The target is a voltage-gated potassium channel from Bacillaceae, possibly a single domain of it.

Target sequence: MNYTNQDHIIIIGWNKKSESAINELLKSNQKVEVVLIDTLERSPVDVSNERVHYIQGSPTEKETLYKANINKAKSVIVFSDDTIPDSSLRDAKTLNVAIVV

Starting binder sequence: MNAIIFEEFPDYFVVKIISDNPDEIPEIVELNPLIIRAITDSDVDLEEIFDENGEVVFRFRPV

Predicted structure:
């Protein structure tokens, strides 16, 4: 379940915005690989596409980020909105990314 | 490596970019116009660019 390649793009959070972003990234770059992180029990993305990967876990846990090989990623994109009830979740995601980088 | 944080508010979007390599920020901006359009389902205007505690912040407002 660990992603081991590098120069990939990590997407944190599954919603309408991140779905659109993933689709646009795949269209705009034929070689990019995308790793989605969310807590959903099943992958919301079609993992039969070799360029799209899913890691189930909480982005507030460093182990989840390490499974996505975050320290070798090109970029990490965090999607949050005004409906998130706990701003500490957003801060925890940002802190974990800063520690790993 | 870069961290890109999208925050949606009722009337605008904020994109924060944290980079360990400042030379990469222009490249990230080039990628983001298409992504911003895709995630907003609308045209947006860039209202403001400012630096906040080592983060480059972009604020967008829907047209």
């Amino acid at each position: 379940m660990n992603y081991t390649n590098q120069d990939h793009i990590i997407i944190i959070g599954w919603n309408k915005k991140s779905e659109s972003a993933i689709n646009e990234l795949l269209k705009s770059n034929q070689k990019v690989e995308v790793v989605l992180i969310d807590t959903l029990e099943r992958s919301p993305v079609d993992v039969s596409n070799e360029r799209v990967h899913y890691i189930q876990g909480s982005p507030t846990e460093k182990e989840t980020l390490y499974k996505a090989n975050i320290n070798k990623a090109k970029s990490v994109i965090v999607f949050s909105d005004d409906t998130i009830p706990d701003s500490s979740l957003r801060d925890a995601k940002t802190l974990n990314v800063a520690i790993v980088v | 490596m870069n961290a890109i944080i999208f925050e949606e508010f009722p009337d605008y979007f904020v994109v924060k970019i944290i980079s360990d390599n400042p030379d990469e920020i222009p490249e990230i901006v080039e990628l983001n116009p298409l992504i911003i359009r895709a995630i907003t389902d609308s045209d947006v205007d860039l209202e403001e660019i400012f630096d906040e505690n080592g983060e480059v912040v972009f604020r967008f407002r829907p047209v």

All structures and outcomes described here are model predictions, not experimental measurements.

## Mutant 1

The short version for Phe6 to Leu in the binder is that binding is likely worse. Phe6, in the first strand, packs against target Ile77 and Phe79, while its backbone hydrogen-bonds to target Val78 and Ser80. Leucine yields no reliable pose, perhaps because it covers this hydrophobic patch less well than an aromatic ring. The starting sequence remains the working design.

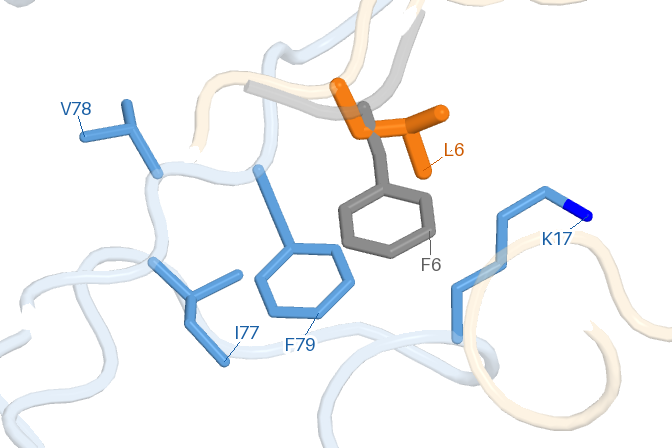
Phe6 to Leu near target Lys17, Ile77, Val78 and Phe79, with the old side chain in gray, the new one in orange and target residues in blue. Dashes in these pictures mark polar contacts in a single prediction; some don't hold up in repeat predictions, and the text doesn't count them.

## Mutant 2

If the binder undergoes Phe6 to Met, Glu7 to Ile, Leu34 to Lys and Ile35 to Asn, its complex is predicted to form much less readily. The mutant cannot be placed with confidence. It gives up the Phe6 ring and the Glu7 salt bridge to target Arg90. In the helix, polar residues replace Leu34, which grazes target Glu24, and Ile35, which packs on target Leu25. No single substitution can be blamed, and none is kept.

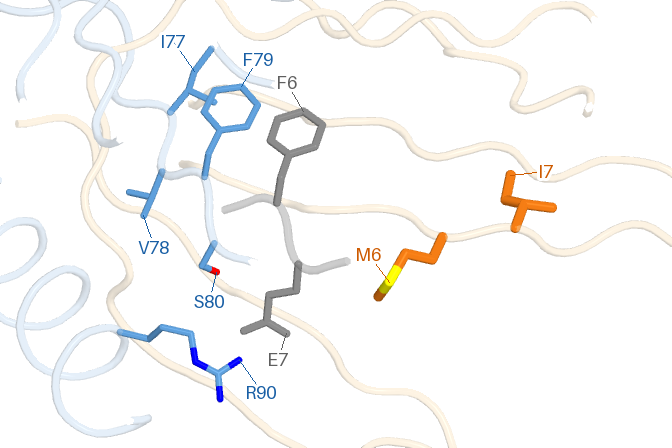
Phe6 to Met and Glu7 to Ile, overlaid on the earlier pose, with target Ile77, Phe79 and Arg90.

## Mutant 3

Benchmarked against the working design, the Asp20 to Tyr mutant ranks lower for predicted binding. Asp20 lies in a binder loop and rests against target Val101. A bulky ring may be hard to accommodate there, but without a dependable pose the cause is uncertain. Asp20 stays.

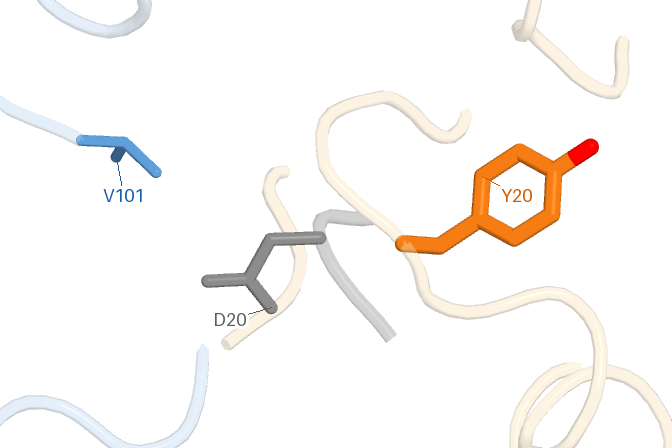
Asp20 to Tyr beside target Val101.

## Mutant 4

Ile5 to Thr strongly destabilizes the modelled complex. Ile5, in the binder's first strand, packs on target Val78 and Thr94, whereas the threonine mutant has no well-defined placement. The short polar side chain may surrender that packing without reaching a replacement partner. The substitution is dropped.

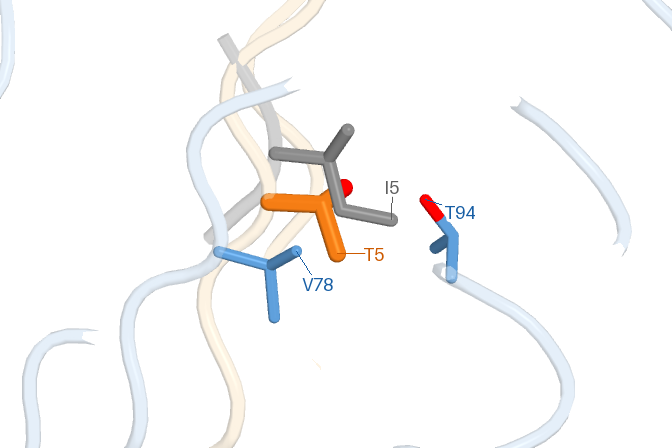
Ile5 to Thr with target Val78 and Thr94.

## Mutant 5

In the Ala3 to Ile mutant, predicted recognition of the target is much better. Ala3, also in the first strand, only brushes target Val76 and Val97, and isoleucine only brushes Val76, so the contacts do not explain the gain. One possibility is that a β-branched residue steadies the strand that pairs with the target. This mutant becomes the working design.

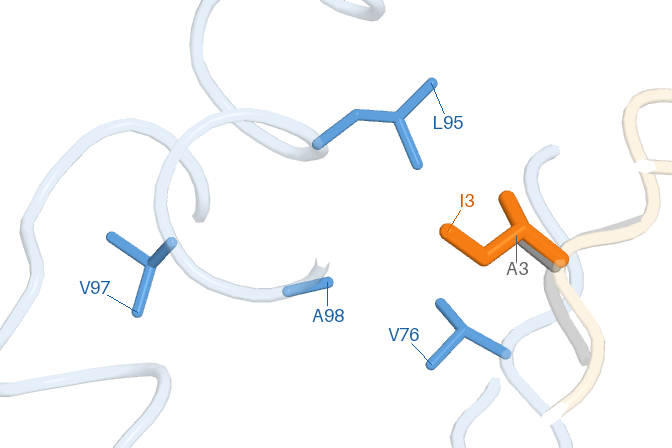
Ala3 to Ile near target Val76, Val97 and Ala98.

## Mutant 6

Predicted binding after Met1 to Pro, Ile5 to Glu, Val14 to Ile and Lys16 to Arg is far better than that of the working design. At the binder's N terminus, Met1 packs on target Ile70 and Ala73, and proline instead meets Ala73, Val76 and Val101. Ile5, by now only grazing target Val78, gives way to a glutamate that forms a salt bridge with target Arg90 and both hydrogen-bonds to and packs on Thr94. In the second strand, position 14 has no lasting target contact with either residue, while Arg16 brings a like charge near Arg90.

Elsewhere, binder Ile3 settles against target Val97 and Ala98, binder Glu55 pairs with Arg90, and binder Asn2 loses a hydrogen bond to target Ser75. The acidic contacts and closer packing plausibly contribute, although the substitutions cannot be credited separately. All four are carried forward.

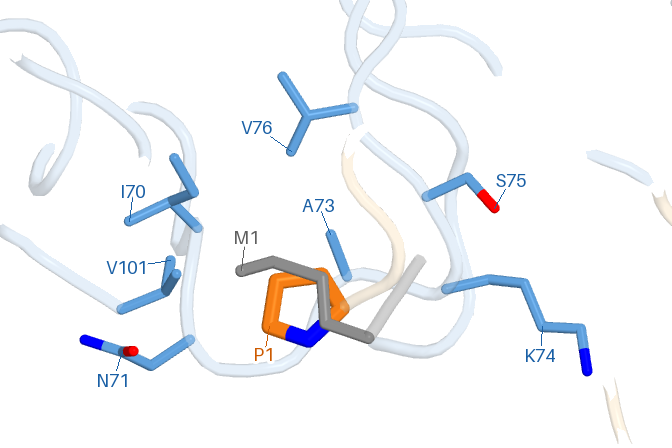
Met1 to Pro with target Ile70, Ala73, Val76 and Val101.

## Mutant 7

For Ile35 to Asp, binding is likely much worse. Ile35 projects from the binder's helix onto target Ala21, and aspartate leaves the pose unresolved. Burying a carboxylate against a nonpolar surface, close to target Glu24, is probably costly. Ile35 is retained.

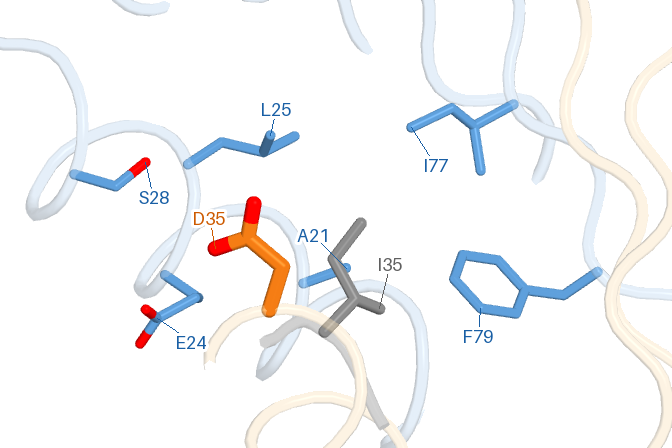
Ile35 to Asp, overlaid on the earlier pose, with target Ala21, Glu24, Leu25 and Phe79.

## Mutant 8

With Ile39 to Val, the complex is expected to form about as readily. Ile39, in the binder's helix, packs on target Lys17 and Phe79, and valine keeps these partners while adding Ala21. Peripheral contacts are exchanged: binder Glu30 gains a hydrogen bond to target Ser75, for example, and binder Glu27 loses its salt bridge to target Lys74. The site appears to accept a smaller hydrophobic residue, but the working design keeps Ile39.

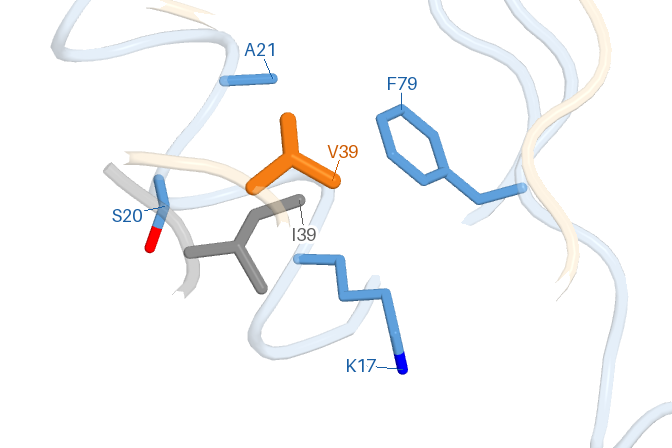
Ile39 to Val with target Lys17, Ala21 and Phe79.

## Mutant 9

Compared with the working design, the Ala38 to Gln mutant ranks far lower for predicted binding. Ala38 sits where the binder's helix meets target Ser20 and Glu24, and glutamine produces no trustworthy pose. The helices may approach too closely here to admit a long side chain. Alanine stays.

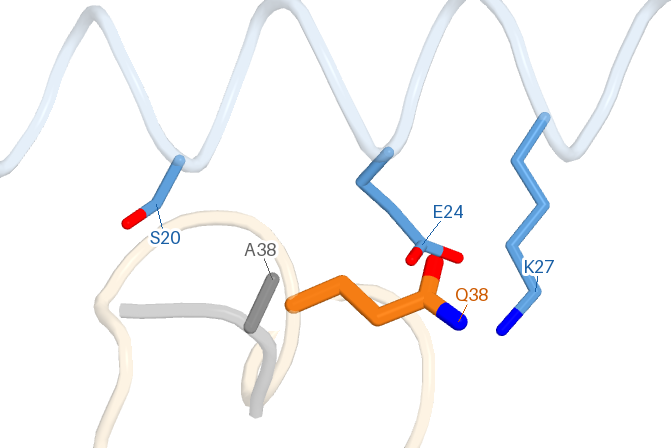
Ala38 to Gln, overlaid on the earlier pose, with target Ser20, Glu24 and Lys27.

## Mutant 10

Together, Asn2 to Asp and Glu55 to Asp greatly destabilize the predicted complex. Binder position 2 keeps its backbone hydrogen bonds to target Lys74 and Val76, and loop position 55 keeps its salt bridge to target Arg90, so the direct contacts offer little explanation. However, binder Glu5 loses its own bridge to Arg90, and binder Phe6 trades target Ile77 for Lys17. The shorter acid at 55 might disturb the arrangement around Arg90, but its effect is not isolated. Neither substitution is adopted.

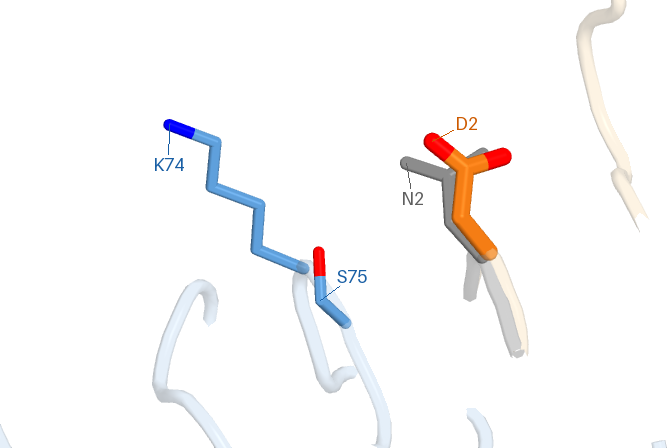
Asn2 to Asp beside target Lys74 and Ser75.

## Mutant 11

In the mutant combining Pro1 to Val, Glu5 to Arg, Glu7 to Ala and Phe13 to Tyr, modelled recognition is much poorer. The binder shifts on the target. Val1 touches target Ala73 and Ser75 but misses Val76 and Val101. Arg5 merely grazes target Val78, abandoning Arg90 and Thr94. Position 7 loses its contact with target Ser80, and position 13 its faint one with Lys17. Binder Ile3 also leaves target Val97 and Ala98. Charge reversal near Arg90 is a plausible contributor, though not a demonstrated one. The set is discarded.

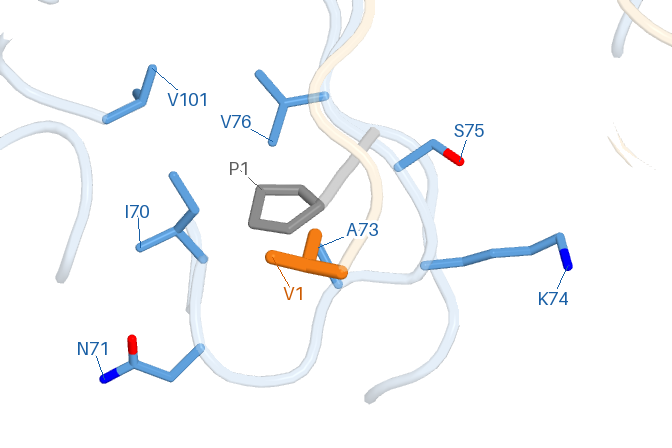
Pro1 to Val with target Ala73, Ser75, Val76 and Val101.

## Mutant 12

After Glu5 to Ile, Phe6 to Tyr, Glu8 to Asp and Glu55 to Pro, computed binding is far worse than that of the working design. Tyr6 preserves the ring packing and backbone pairing, and Asp8 preserves the salt bridge to target Lys17. In contrast, Ile5 packs only on target Ala92 and Pro55 has no stable contact, leaving target Arg90 without either acidic partner. Binder Pro1 also loses target Val101, and Ile3 loses Val97 and Ala98. These losses may underlie the decline, and the working design stands.

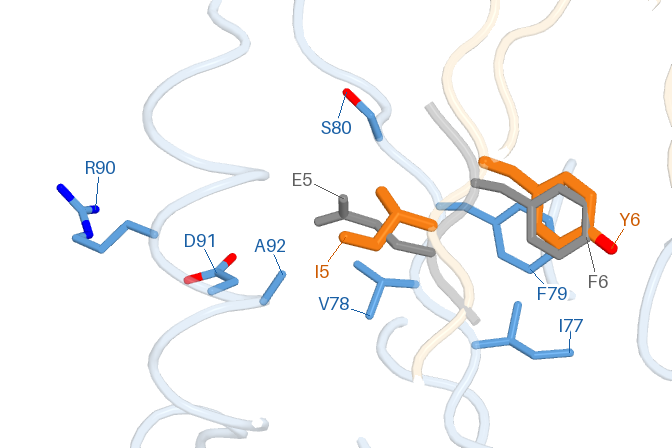
Phe6 to Tyr and Glu5 to Ile with target Ile77, Phe79, Arg90 and Ala92.

## Mutant 13

In short, Ile3 to Val with Asp51 to Glu likely gives much worse binding. Val3 still packs on target Val97 but no longer reaches Ala98, while binder loop position 51 has no persistent contact with either acid. Binder Leu31, Leu34 and Ile35 also lose their packing on target Leu25, Glu24 and Ala21, respectively. Since valine is β-branched too, the result suggests that isoleucine's extra reach matters, although an indirect effect of Glu51 remains possible. Both substitutions are set aside.

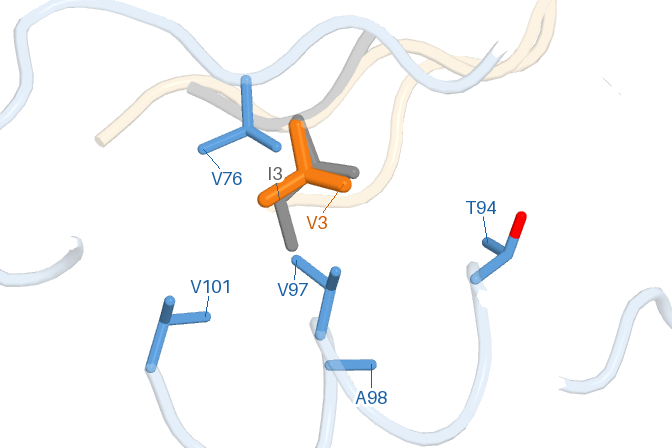
Ile3 to Val with target Val76, Val97, Ala98 and Val101.

## Mutant 14

If the binder takes on Glu5 to Leu and Leu34 to Val, the complex is predicted to form far less readily. Leu5 packs on target Val78 but cannot reproduce glutamate's salt bridge to Arg90 or hydrogen bond to Thr94. Val34 rests on target Glu24 as leucine does, and binder Glu7 loses contact with target Ser80. Position 5 is the likelier cause, though the pair is not separated. Neither is carried forward.

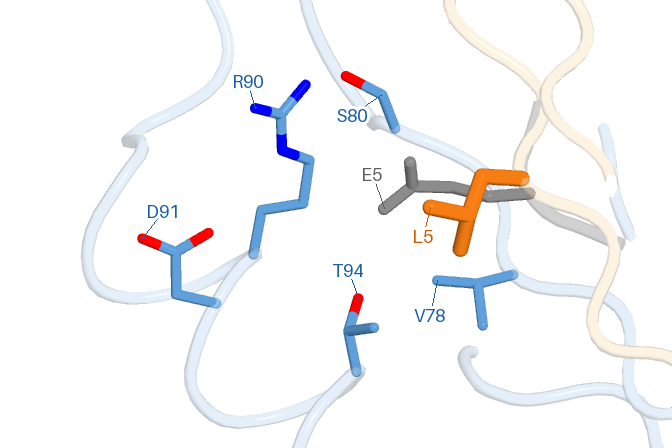
Glu5 to Leu with target Val78, Arg90 and Thr94.

## Mutant 15

Against the working design, the mutant with Glu5 to Gln, Phe6 to Leu, Glu27 to Arg and Glu55 to Tyr ranks much lower for predicted binding. No convincing pose emerges. The binder loses the acids that pair with target Arg90, and its helix now carries a positive charge where Glu27 pairs with target Lys74. Leu6 is already unfavorable alone in mutant 1, but each substitution's share here is unknown. None is retained.

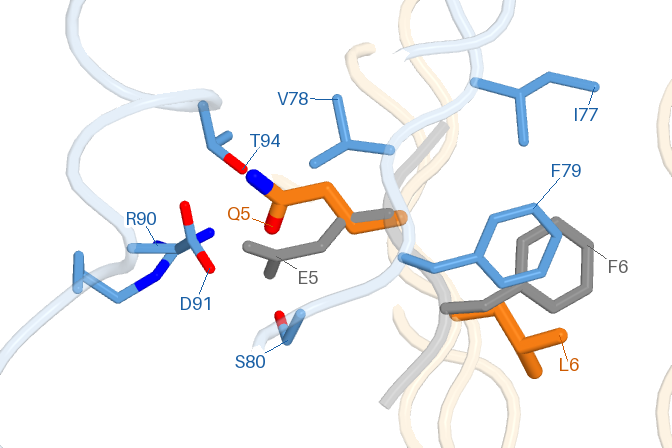
Phe6 to Leu and Glu5 to Gln, overlaid on the earlier pose, with target Ile77, Phe79, Arg90 and Thr94.

## Mutant 16

Pro33 to Ala with Ser42 to Arg stabilizes the modelled complex. Neither binder position, 33 in the helix or 42 in a loop, contacts the target steadily before or after. Binder Phe6 exchanges target Ile77 for Lys17, and binder Glu7 and Ala38 lose packing on target Ser80 and Ser20, respectively, none of which clearly accounts for the gain. Removing a proline may regularize the helix, but Arg42 could equally be responsible. Both substitutions enter the working design.

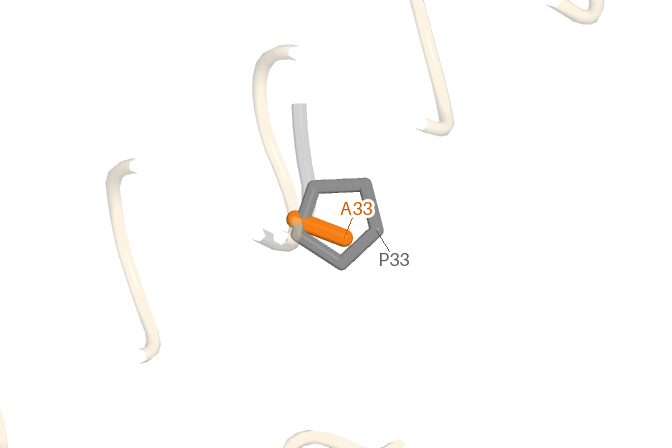
Pro33 to Ala, with no target residue close enough to be drawn.

## Mutant 17

With binder Glu24 to Asp, predicted recognition is essentially intact. This helix position makes no sustained target contact with either side chain, and the charge is conserved, which probably explains the tolerance. The working design keeps glutamate.

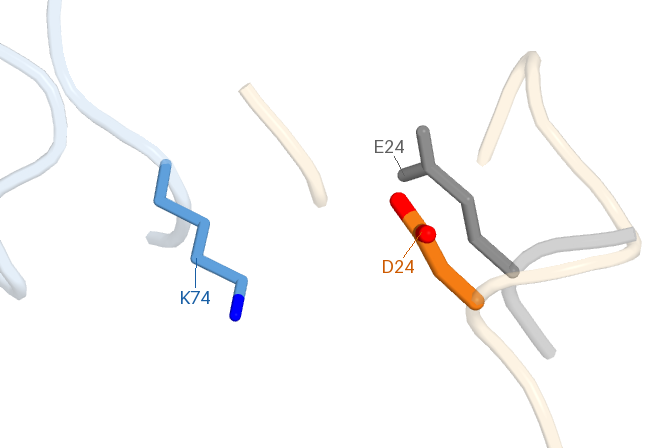
Binder Glu24 to Asp, shown with target Lys74.

## Mutant 18

Expected binding after Leu34 to Arg is on par with that of the working design. Leu34 lightly touches target Glu24 and Ser28, whereas arginine packs on Glu24 and forms a salt bridge with it. The new pair may be too exposed to solvent to add much. Leucine is retained.

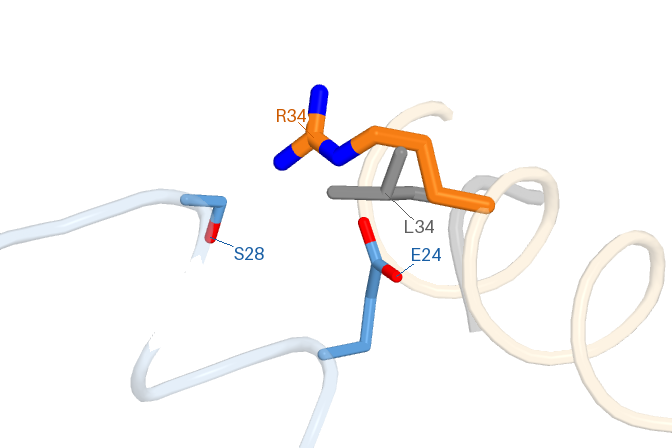
Leu34 to Arg with target Glu24 and Ser28.

## Final design and target preferences

The best design overall is mutant 16, whose predicted binding is far better than that of the starting binder and whose interface is modelled with confidence. It carries Met1 to Pro, Ala3 to Ile, Ile5 to Glu, Val14 to Ile, Lys16 to Arg, Pro33 to Ala and Ser42 to Arg.

Final binder sequence: PNIIEFEEFPDYFIVRIISDNPDEIPEIVELNALIIRAITDRDVDLEEIFDENGEVVFRFRPV

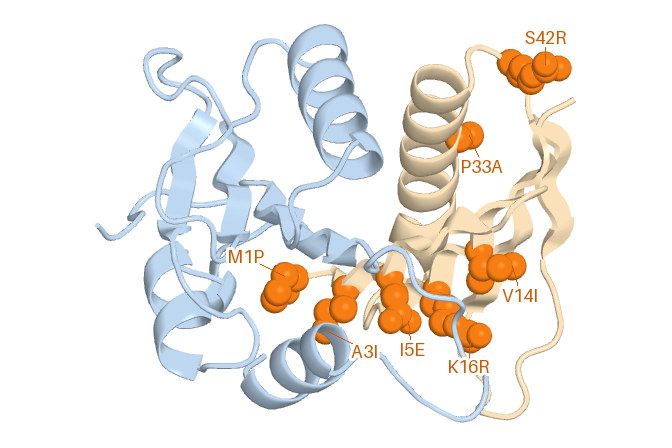
The final complex, with the target in pale blue, the binder in pale orange and side chains that differ from the start as orange spheres.

The predictions favor a binder strand whose backbone, at positions 2, 4 and 6, pairs with the target from Lys74 to Ser80. Along it, they favor isoleucine at 3 against target Val97, Ala98 and Val101, and an aromatic ring at 6 against target Phe79. Binder Pro1 and Ile4 add nonpolar packing on target Val76 and Ile77, respectively.

The preferred designs also answer the target's positive charges with acids: binder Glu5 and Glu55 for Arg90, Glu8 for Lys17, and Glu27 for Lys74. Every mutant that replaces Glu5 is predicted to bind much worse, although each carries other substitutions too.

On the binder's helix, the predictions favor a hydrophobic residue at 35 against target Ala21, a small one at 38 against target Glu24, and isoleucine or valine at 39 against target Lys17. Binder positions 24 and 34 tolerate aspartate and arginine, respectively. The choices disfavored even on their own are threonine at 5, leucine at 6, tyrosine at 20, aspartate at 35 and glutamine at 38.